# Designing a minibinder against NikD

The binder covers a mostly helical surface of NikD, the ATP-binding protein of a nickel import system from Bacillota. Exposed hydrophobic side chains lie there alongside lysines and polar loops. All structures and binding outcomes here are computed, and none has been tested by experiment.

Target: MNGLLEVKNLCVGLKEQPSRLIVKHVDFTLRQGKALALVGESGSGKTMICKALMRLLNRKKFEVSGSIRYREVGLLTLKEKEMRSLCGSKMAMIVQHPMTAFNPTIKIGAQIIESIRAHRKIGKKEAYDIGIQALEQLNLPRCEQLMNSYCHTLSGGMLQRIMIAVALIHQPDILIADEATTALDVKNQSMVLEELDYLKKRGIALLLITHDLGVAAKLADDMVVMKSGEIIERGTVFELFASPREAYTKELLGARLMKGAGL

Starting binder, 75 residues: MELSEEERWEEVKKDLSRFDDRIIRHARKHGGDKKKIREFMLEHKEDIKEEFKKYGLSEELFEAYFLALLLFYLQ

Predicted complex (target, then binder):
Amino acid sequence: MNGLLEVKNLCVGLKEQPSRLIVKHVDFTLRQGKALALVGESGSGKTMICKALMRLLNRKKFEVSGSIRYREVGLLTLKEKEMRSLCGSKMAMIVQHPMTAFNPTIKIGAQIIESIRAHRKIGKKEAYDIGIQALEQLNLPRCEQLMNSYCHTLSGGMLQRIMIAVALIHQPDILIADEATTALDVKNQSMVLEELDYLKKRGIALLLITHDLGVAAKLADDMVVMKSGEIIERGTVFELFASPREAYTKELLGARLMKGAGL
Amino acid sequence: MELSEEERWEEVKKDLSRFDDRIIRHARKHGGDKKKIREFMLEHKEDIKEEFKKYGLSEELFEAYFLALLLFYLQ
Repeated sequence: MNGLLEVKNLCVGLKEQPSRLIVKHVDFTLRQGKALALVGESGSGKTMICKALMRLLNRKKFEVSGSIRYREVGLLTLKEKEMRSLCGSKMAMIVQHPMTAFNPTIKIGAQIIESIRAHRKIGKKEAYDIGIQALEQLNLPRCEQLMNSYCHTLSGGMLQRIMIAVALIHQPDILIADEATTALDVKNQSMVLEELDYLKKRGIALLLITHDLGVAAKLADDMVVMKSGEIIERGTVFELFASPREAYTKELLGARLMKGAGL
Repeated sequence: MELSEEERWEEVKKDLSRFDDRIIRHARKHGGDKKKIREFMLEHKEDIKEEFKKYGLSEELFEAYFLALLLFYLQ
């Protein structure tokens, strides 16, 4: 079935002001082995969608409504234990600042081993070997040294690639990448995109939350343009680049600069 | 028989991957200097435009793609 994740009429609002929606009746579908880019400027609602999908929003402050269906399961109806189990195995997320994903007082390898052993009944040596194999599969350099390193001794680009390797270990159905290449140098940015493409080709569905149309052009199959909590336009990446219809989309693509060329 | 416009879009992006490699090498040679990256990309803009033209792709599509690529490398 093509609809691995189906989001229908998703709204996110403040409980104190429920008529003021931050995310306004959003619909989209994520398909196995495909990448969808949610594109928009800061404040467009993209990150709120990501947090709603992973149930990371403070429920005392925010109200989430609509439907989020993962396969045959309605995510908004799951009890907390069930939701956490899903997010620990079937849905993964990598964030803009990977340093926040690591405990700085513990070696990276120990954290990888603990992550693996939280989901599998295996010994530390076997978990270590699995961790090394994942790092090697992404061609990370000096993998044993990385396992013995602390996160603050590594670049953000290297940490991001380690996060991708951890995602590979858990074999999720869905990977949400929230501004995952922002603030990386050119080489690491390119390598992260290649590694994400590798995961996509292995059947992982990607949700790419980005303001960078280059990320969409290089990695995504479909694109959704967001503004002020709404979807303004959608289509394949090719369709939006070749034939944008909405004025806002044309501005993002630089079509305004082409006024003299007969736009 | 013939490739669709979208298929040609995907093919031109594959052909341009070696240009991405050149951009990365140039950036690393100059310590990530954004001015040097921009100069290199603008210097080769017409070459990329001709590749789009060879694939029968519109100037509008080329301009949108080139701008996205420029901003991607200049972030």

Each trial mutates the reference, the best design so far, beginning with this sequence. Mutated residues always belong to the binder.

## Trial 1

What happens with Glu6 to Asp, Tyr65 to Val and Leu67 to Ile?

Computed binding goes down sharply, leaving no reliable pose. In the reference, Glu6 in helix 1 rests on target Phe238. In helix 3, Tyr65 covers target Ala217 and Leu67 grazes Leu253 and Gly254. Shorter side chains may fall short of the surface, but no mutation can be singled out.

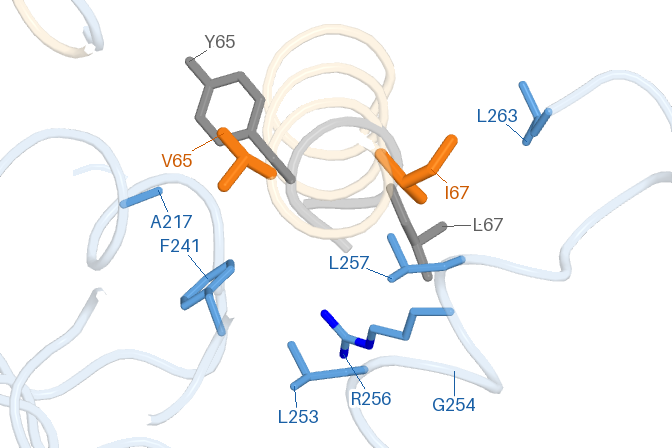
Leu67 to Ile and Tyr65 to Val near target Ala217 and Leu253, with old side chains gray, new ones orange and target residues blue. In every panel, a dashed line is a polar contact in that particular model; some don't hold up in repeat predictions, and the text doesn't count them.

## Trial 2

How does Trp9 to Asn fare?

The predicted effect is strongly negative, and the binder cannot be placed with confidence. Trp9 in helix 1 lies against target Phe238 and Phe241. A small amide probably cannot replace its broad ring on this aromatic patch.

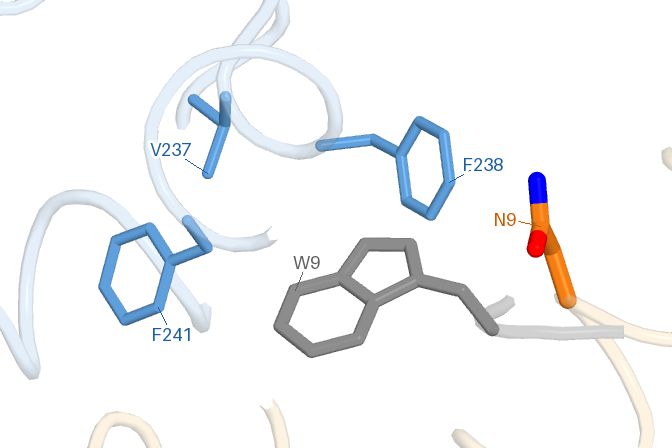
Trp9 to Asn, laid onto the reference pose, by target Phe238 and Phe241.

## Trial 3

What does Lys13 to Arg do?

This variant is predicted to bind far more weakly. Arginine keeps the lysine's hydrogen bond from helix 1 to the target's Ala217 backbone and adds one to the Ala220 backbone. However, binder Trp9 leaves Phe241, and binder Phe72 and Gln75 each lose a hydrogen bond. Binder Glu10 and Asp21 also approach the like charges of target Asp221 and Glu194. These costs seem to outweigh the gain.

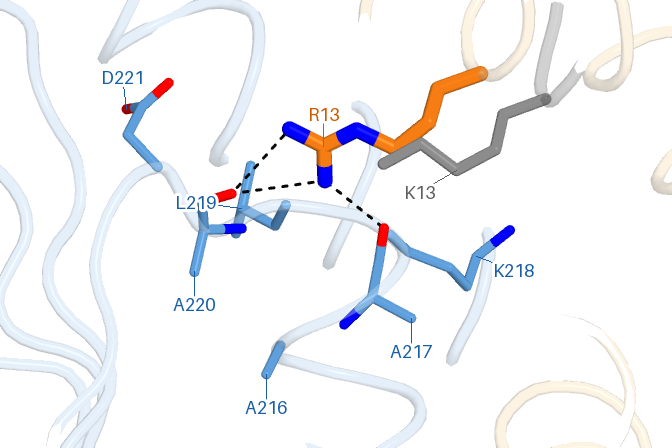
Lys13 to Arg near target Ala217 and Ala220.

## Trial 4

What follows from Glu60 to Lys, Leu61 to Trp and Leu67 to Phe?

The set is computed to be highly unfavorable, with no dependable pose. All three sit in helix 3. Glu60 has no stable target partner and Leu67 only brushes the surface, whereas Leu61 nestles against target Phe238, Phe241 and Ala242. Crowding there is plausible, though this trial cannot isolate it.

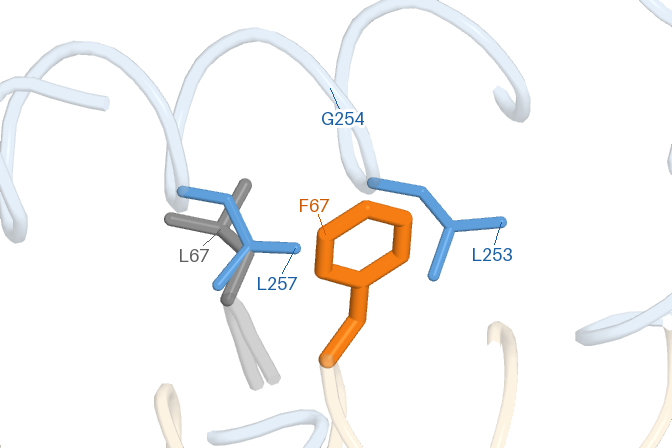
Leu67 to Phe beside target Leu253, Gly254 and Leu257.

## Trial 5

How do Ile37 to Gln, Leu61 to Asn and Phe72 to Tyr affect binding?

Computed binding drops steeply, and no convincing complex forms. Ile37 in helix 2 only skims target Val186, but Leu61 covers the aromatic patch, and Phe72 in helix 3 sits among target Gln189, Leu193, Gly214, Val215 and Lys218. Each mutation adds polarity at a nonpolar side chain, and any could contribute.

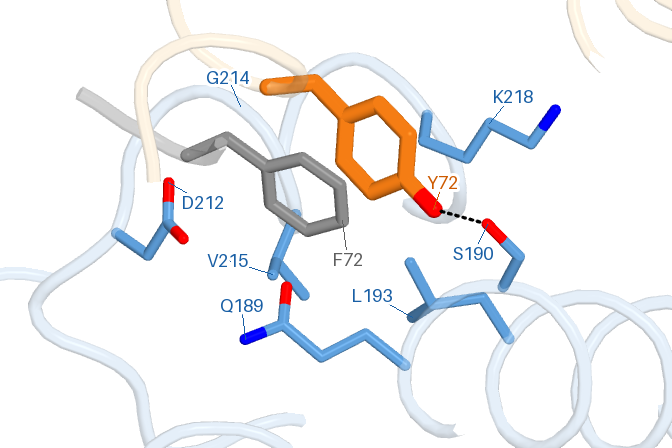
Phe72 to Tyr among target Gln189, Leu193 and Val215.

## Trial 6

What about Glu6 to Thr, Arg28 to Glu and Tyr73 to Arg?

The variant is predicted to bind much more weakly, and its placement is uncertain. Glutamate at 28 in helix 1 should relieve repulsion from target Lys187. The other mutations alter the contacts of Glu6 with target Phe238 and, in helix 3, of Tyr73 with Val186, which may cost more.

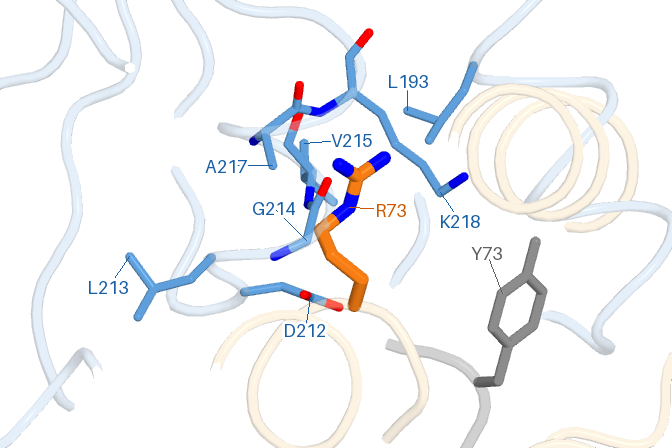
Tyr73 to Arg, laid onto the reference pose, near target Gly214 and Lys218.

## Trial 7

What comes of Leu71 to Gln?

The predicted effect is positive, and this design becomes the reference. Leu71 in helix 3 has no lasting target contact. Glutamine hydrogen-bonds to the backbone of target His211 and Leu213 and touches Asp212 and Leu257, while binder Phe72 gives up Asp212. The amide probably helps by satisfying backbone groups that leucine cannot.

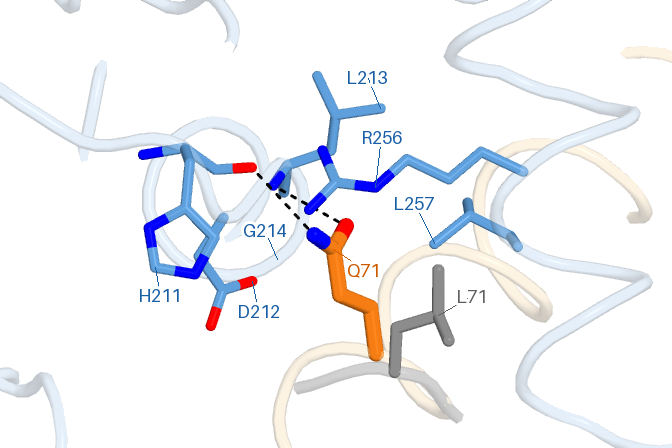
Leu71 to Gln beside target His211, Asp212 and Leu213.

## Trial 8

How does the Gln71 design respond to Leu67 to Met?

Computed binding is about the same, so the reference stays. Leu67 now lies against target Gly254, Leu257 and Met258, whereas methionine reaches Leu263. One hydrophobic contact appears to substitute for another.

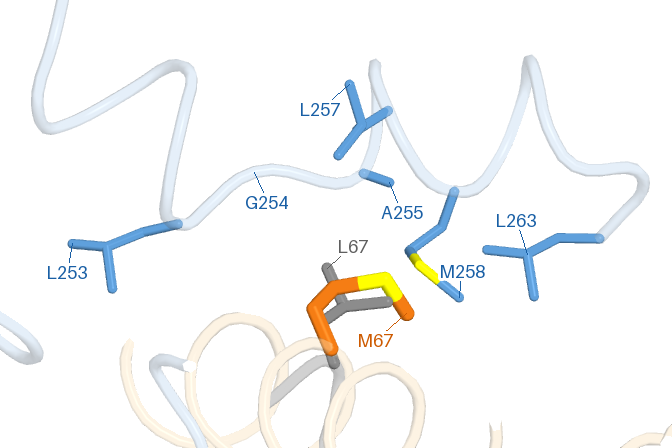
Leu67 to Met near target Leu257, Met258 and Leu263.

## Trial 9

What results from Lys13 to Phe, Arg38 to Lys and Leu67 to Tyr?

Together they are computed to be very unfavorable. Phenylalanine cannot supply the hydrogen bond to target Ala217. Lys38 in helix 2 touches target Leu263 in place of arginine's bond to the Ala261 backbone, and Tyr67 retains only Met258. The lost backbone bonds are likely contributors.

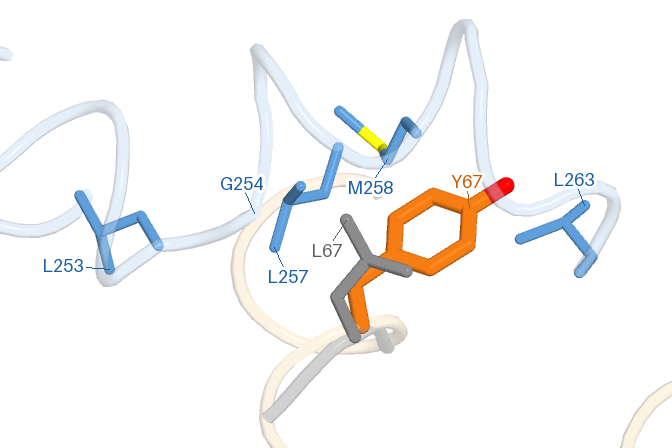
Leu67 to Tyr near target Gly254, Leu257 and Met258.

## Trial 10

Where do Ile37 to Trp, Lys45 to Val and Ala64 to Val lead?

Computed binding goes down a long way. Trp37 presses more fully on target Val186, while position 45 in helix 2 remains without a steady partner. Val64 in helix 3 adds target Leu253 to alanine's contact with Phe241. Yet binder Gln71 loses its His211 bond and Ile24 leaves Lys187, suggesting that added bulk disturbs the fit.

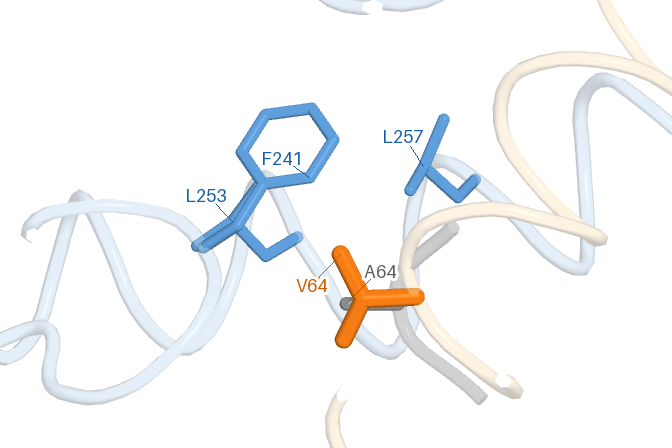
Ala64 to Val by target Phe241 and Leu253.

## Trial 11

What is the effect of Glu6 to Ala, Tyr65 to Trp and Leu67 to Phe?

The predicted effect is heavily negative. Ala6 keeps target Phe238 but drops Thr236, Trp65 only grazes Ala217 and Phe241, and Phe67 trades Met258 for Leu253. Binder Trp9 loses Phe241, and Gln71 its His211 bond. The larger rings may unseat their neighbors, although their share is unresolved.

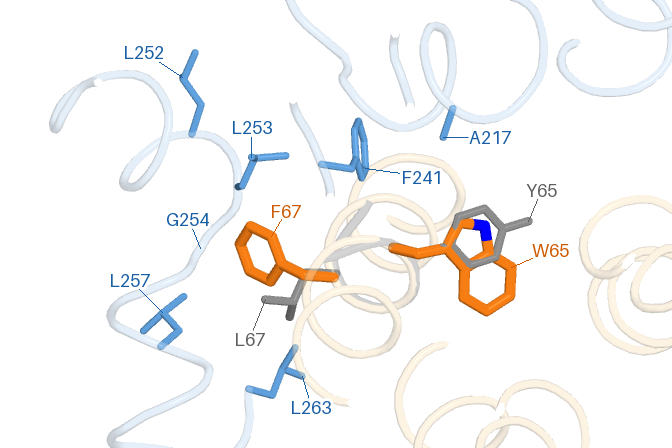
Leu67 to Phe and Tyr65 to Trp near target Ala217, Phe241 and Leu253.

## Trial 12

What does Leu61 to Trp do alone?

The design is predicted to bind far more weakly and finds no trustworthy pose. The space by target Phe238, Phe241 and Ala242 apparently suits leucine but not a bulky double ring. This mutation could be enough to explain trial 4.

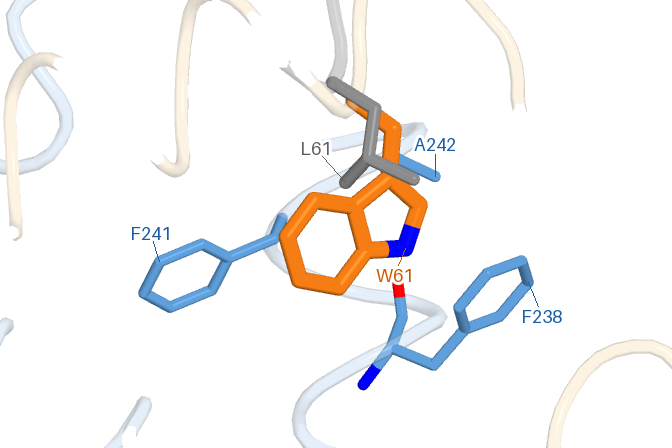
Leu61 to Trp against target Phe238, Phe241 and Ala242.

## Trial 13

How do Leu67 to Ile, Leu69 to Ile and Phe72 to Lys play out?

Computed binding falls greatly, and the pose shifts. Ile67 loses target Leu257, while position 69 in helix 3 remains marginal near Lys218. Lys72 hydrogen-bonds to target Gln189 and the Leu184 backbone but abandons the ring's hydrophobic contacts, and binder Gln71 loses both backbone bonds. Removing the ring is a plausible cause, though not an isolated one.

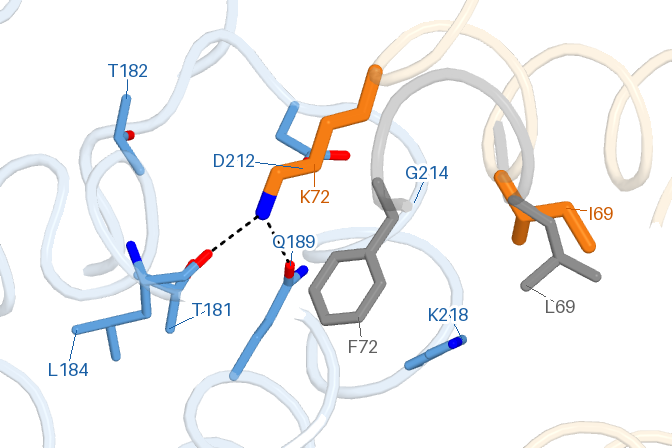
Phe72 to Lys and Leu69 to Ile near target Leu184, Gln189 and Lys218, with the old binder laid onto the new pose.

## Trial 14

What happens with Phe72 to Asn?

The mutation is computed to be unfavorable. Asparagine hydrogen-bonds to target Gln189, Asp212 and Lys218 but leaves Leu193 and Val215. Binder Asp20 loses its salt bridge to Lys218, and Gln71 its His211 bond. New polar contacts seem unable to replace a ring filling this site.

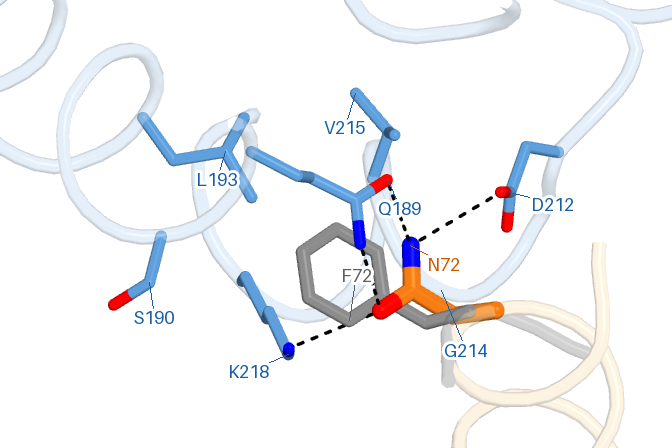
Phe72 to Asn among target Gln189, Asp212 and Lys218.

## Trial 15

How do Arg28 to Glu, Gly32 to Asp and Leu67 to Asn fare?

This variant is predicted to bind more tightly and becomes the reference. Glu28 turns repulsion from target Lys187 into a salt bridge. In a binder loop, where glycine had no steady partner, Asp32 touches target Asp185 and Val186 and hydrogen-bonds to the latter's backbone. Asn67 trades hydrophobic contacts for a bond to the target's Leu253 backbone. Credit cannot be divided, and Glu28 also appeared in trial 6, so its partner mutations seem to matter.

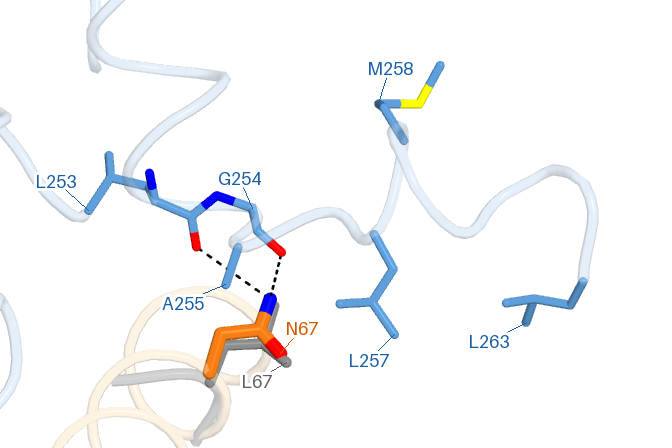
Leu67 to Asn beside target Leu253 and Gly254.

## What this target wants

The best design comes from trial 15 and carries Glu28, Asp32, Asn67 and Gln71: MELSEEERWEEVKKDLSRFDDRIIRHAEKHGDDKKKIREFMLEHKEDIKEEFKKYGLSEELFEAYFNALLQFYLQ

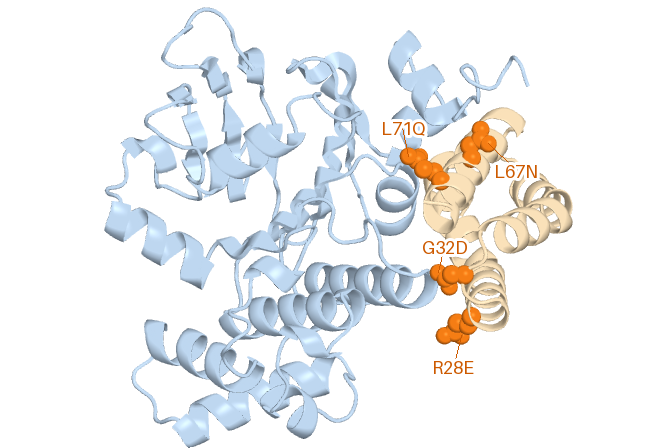
The final complex, with the target pale blue, the binder pale orange and side chains that differ from the start as orange spheres.

The predictions favor hydrophobic anchors of the right size: binder Trp9 and Leu61 on target Phe238 and Phe241, and Phe72 beside Leu193 and Val215. Around them, they favor polar side chains that reach the target backbone, notably Gln71 at His211 and Leu213 and the original Lys13 at Ala217. Acidic Asp20 and Glu28 complement target Lys218 and Lys187, though Glu28, Asp32 and Asn67 are supported only as a set.

The predictions argue against small polar replacements at 9 and 72, tryptophan at 61 and arginine at 13. Extra hydrogen bonds or bulk are not expected to help when they displace existing contacts.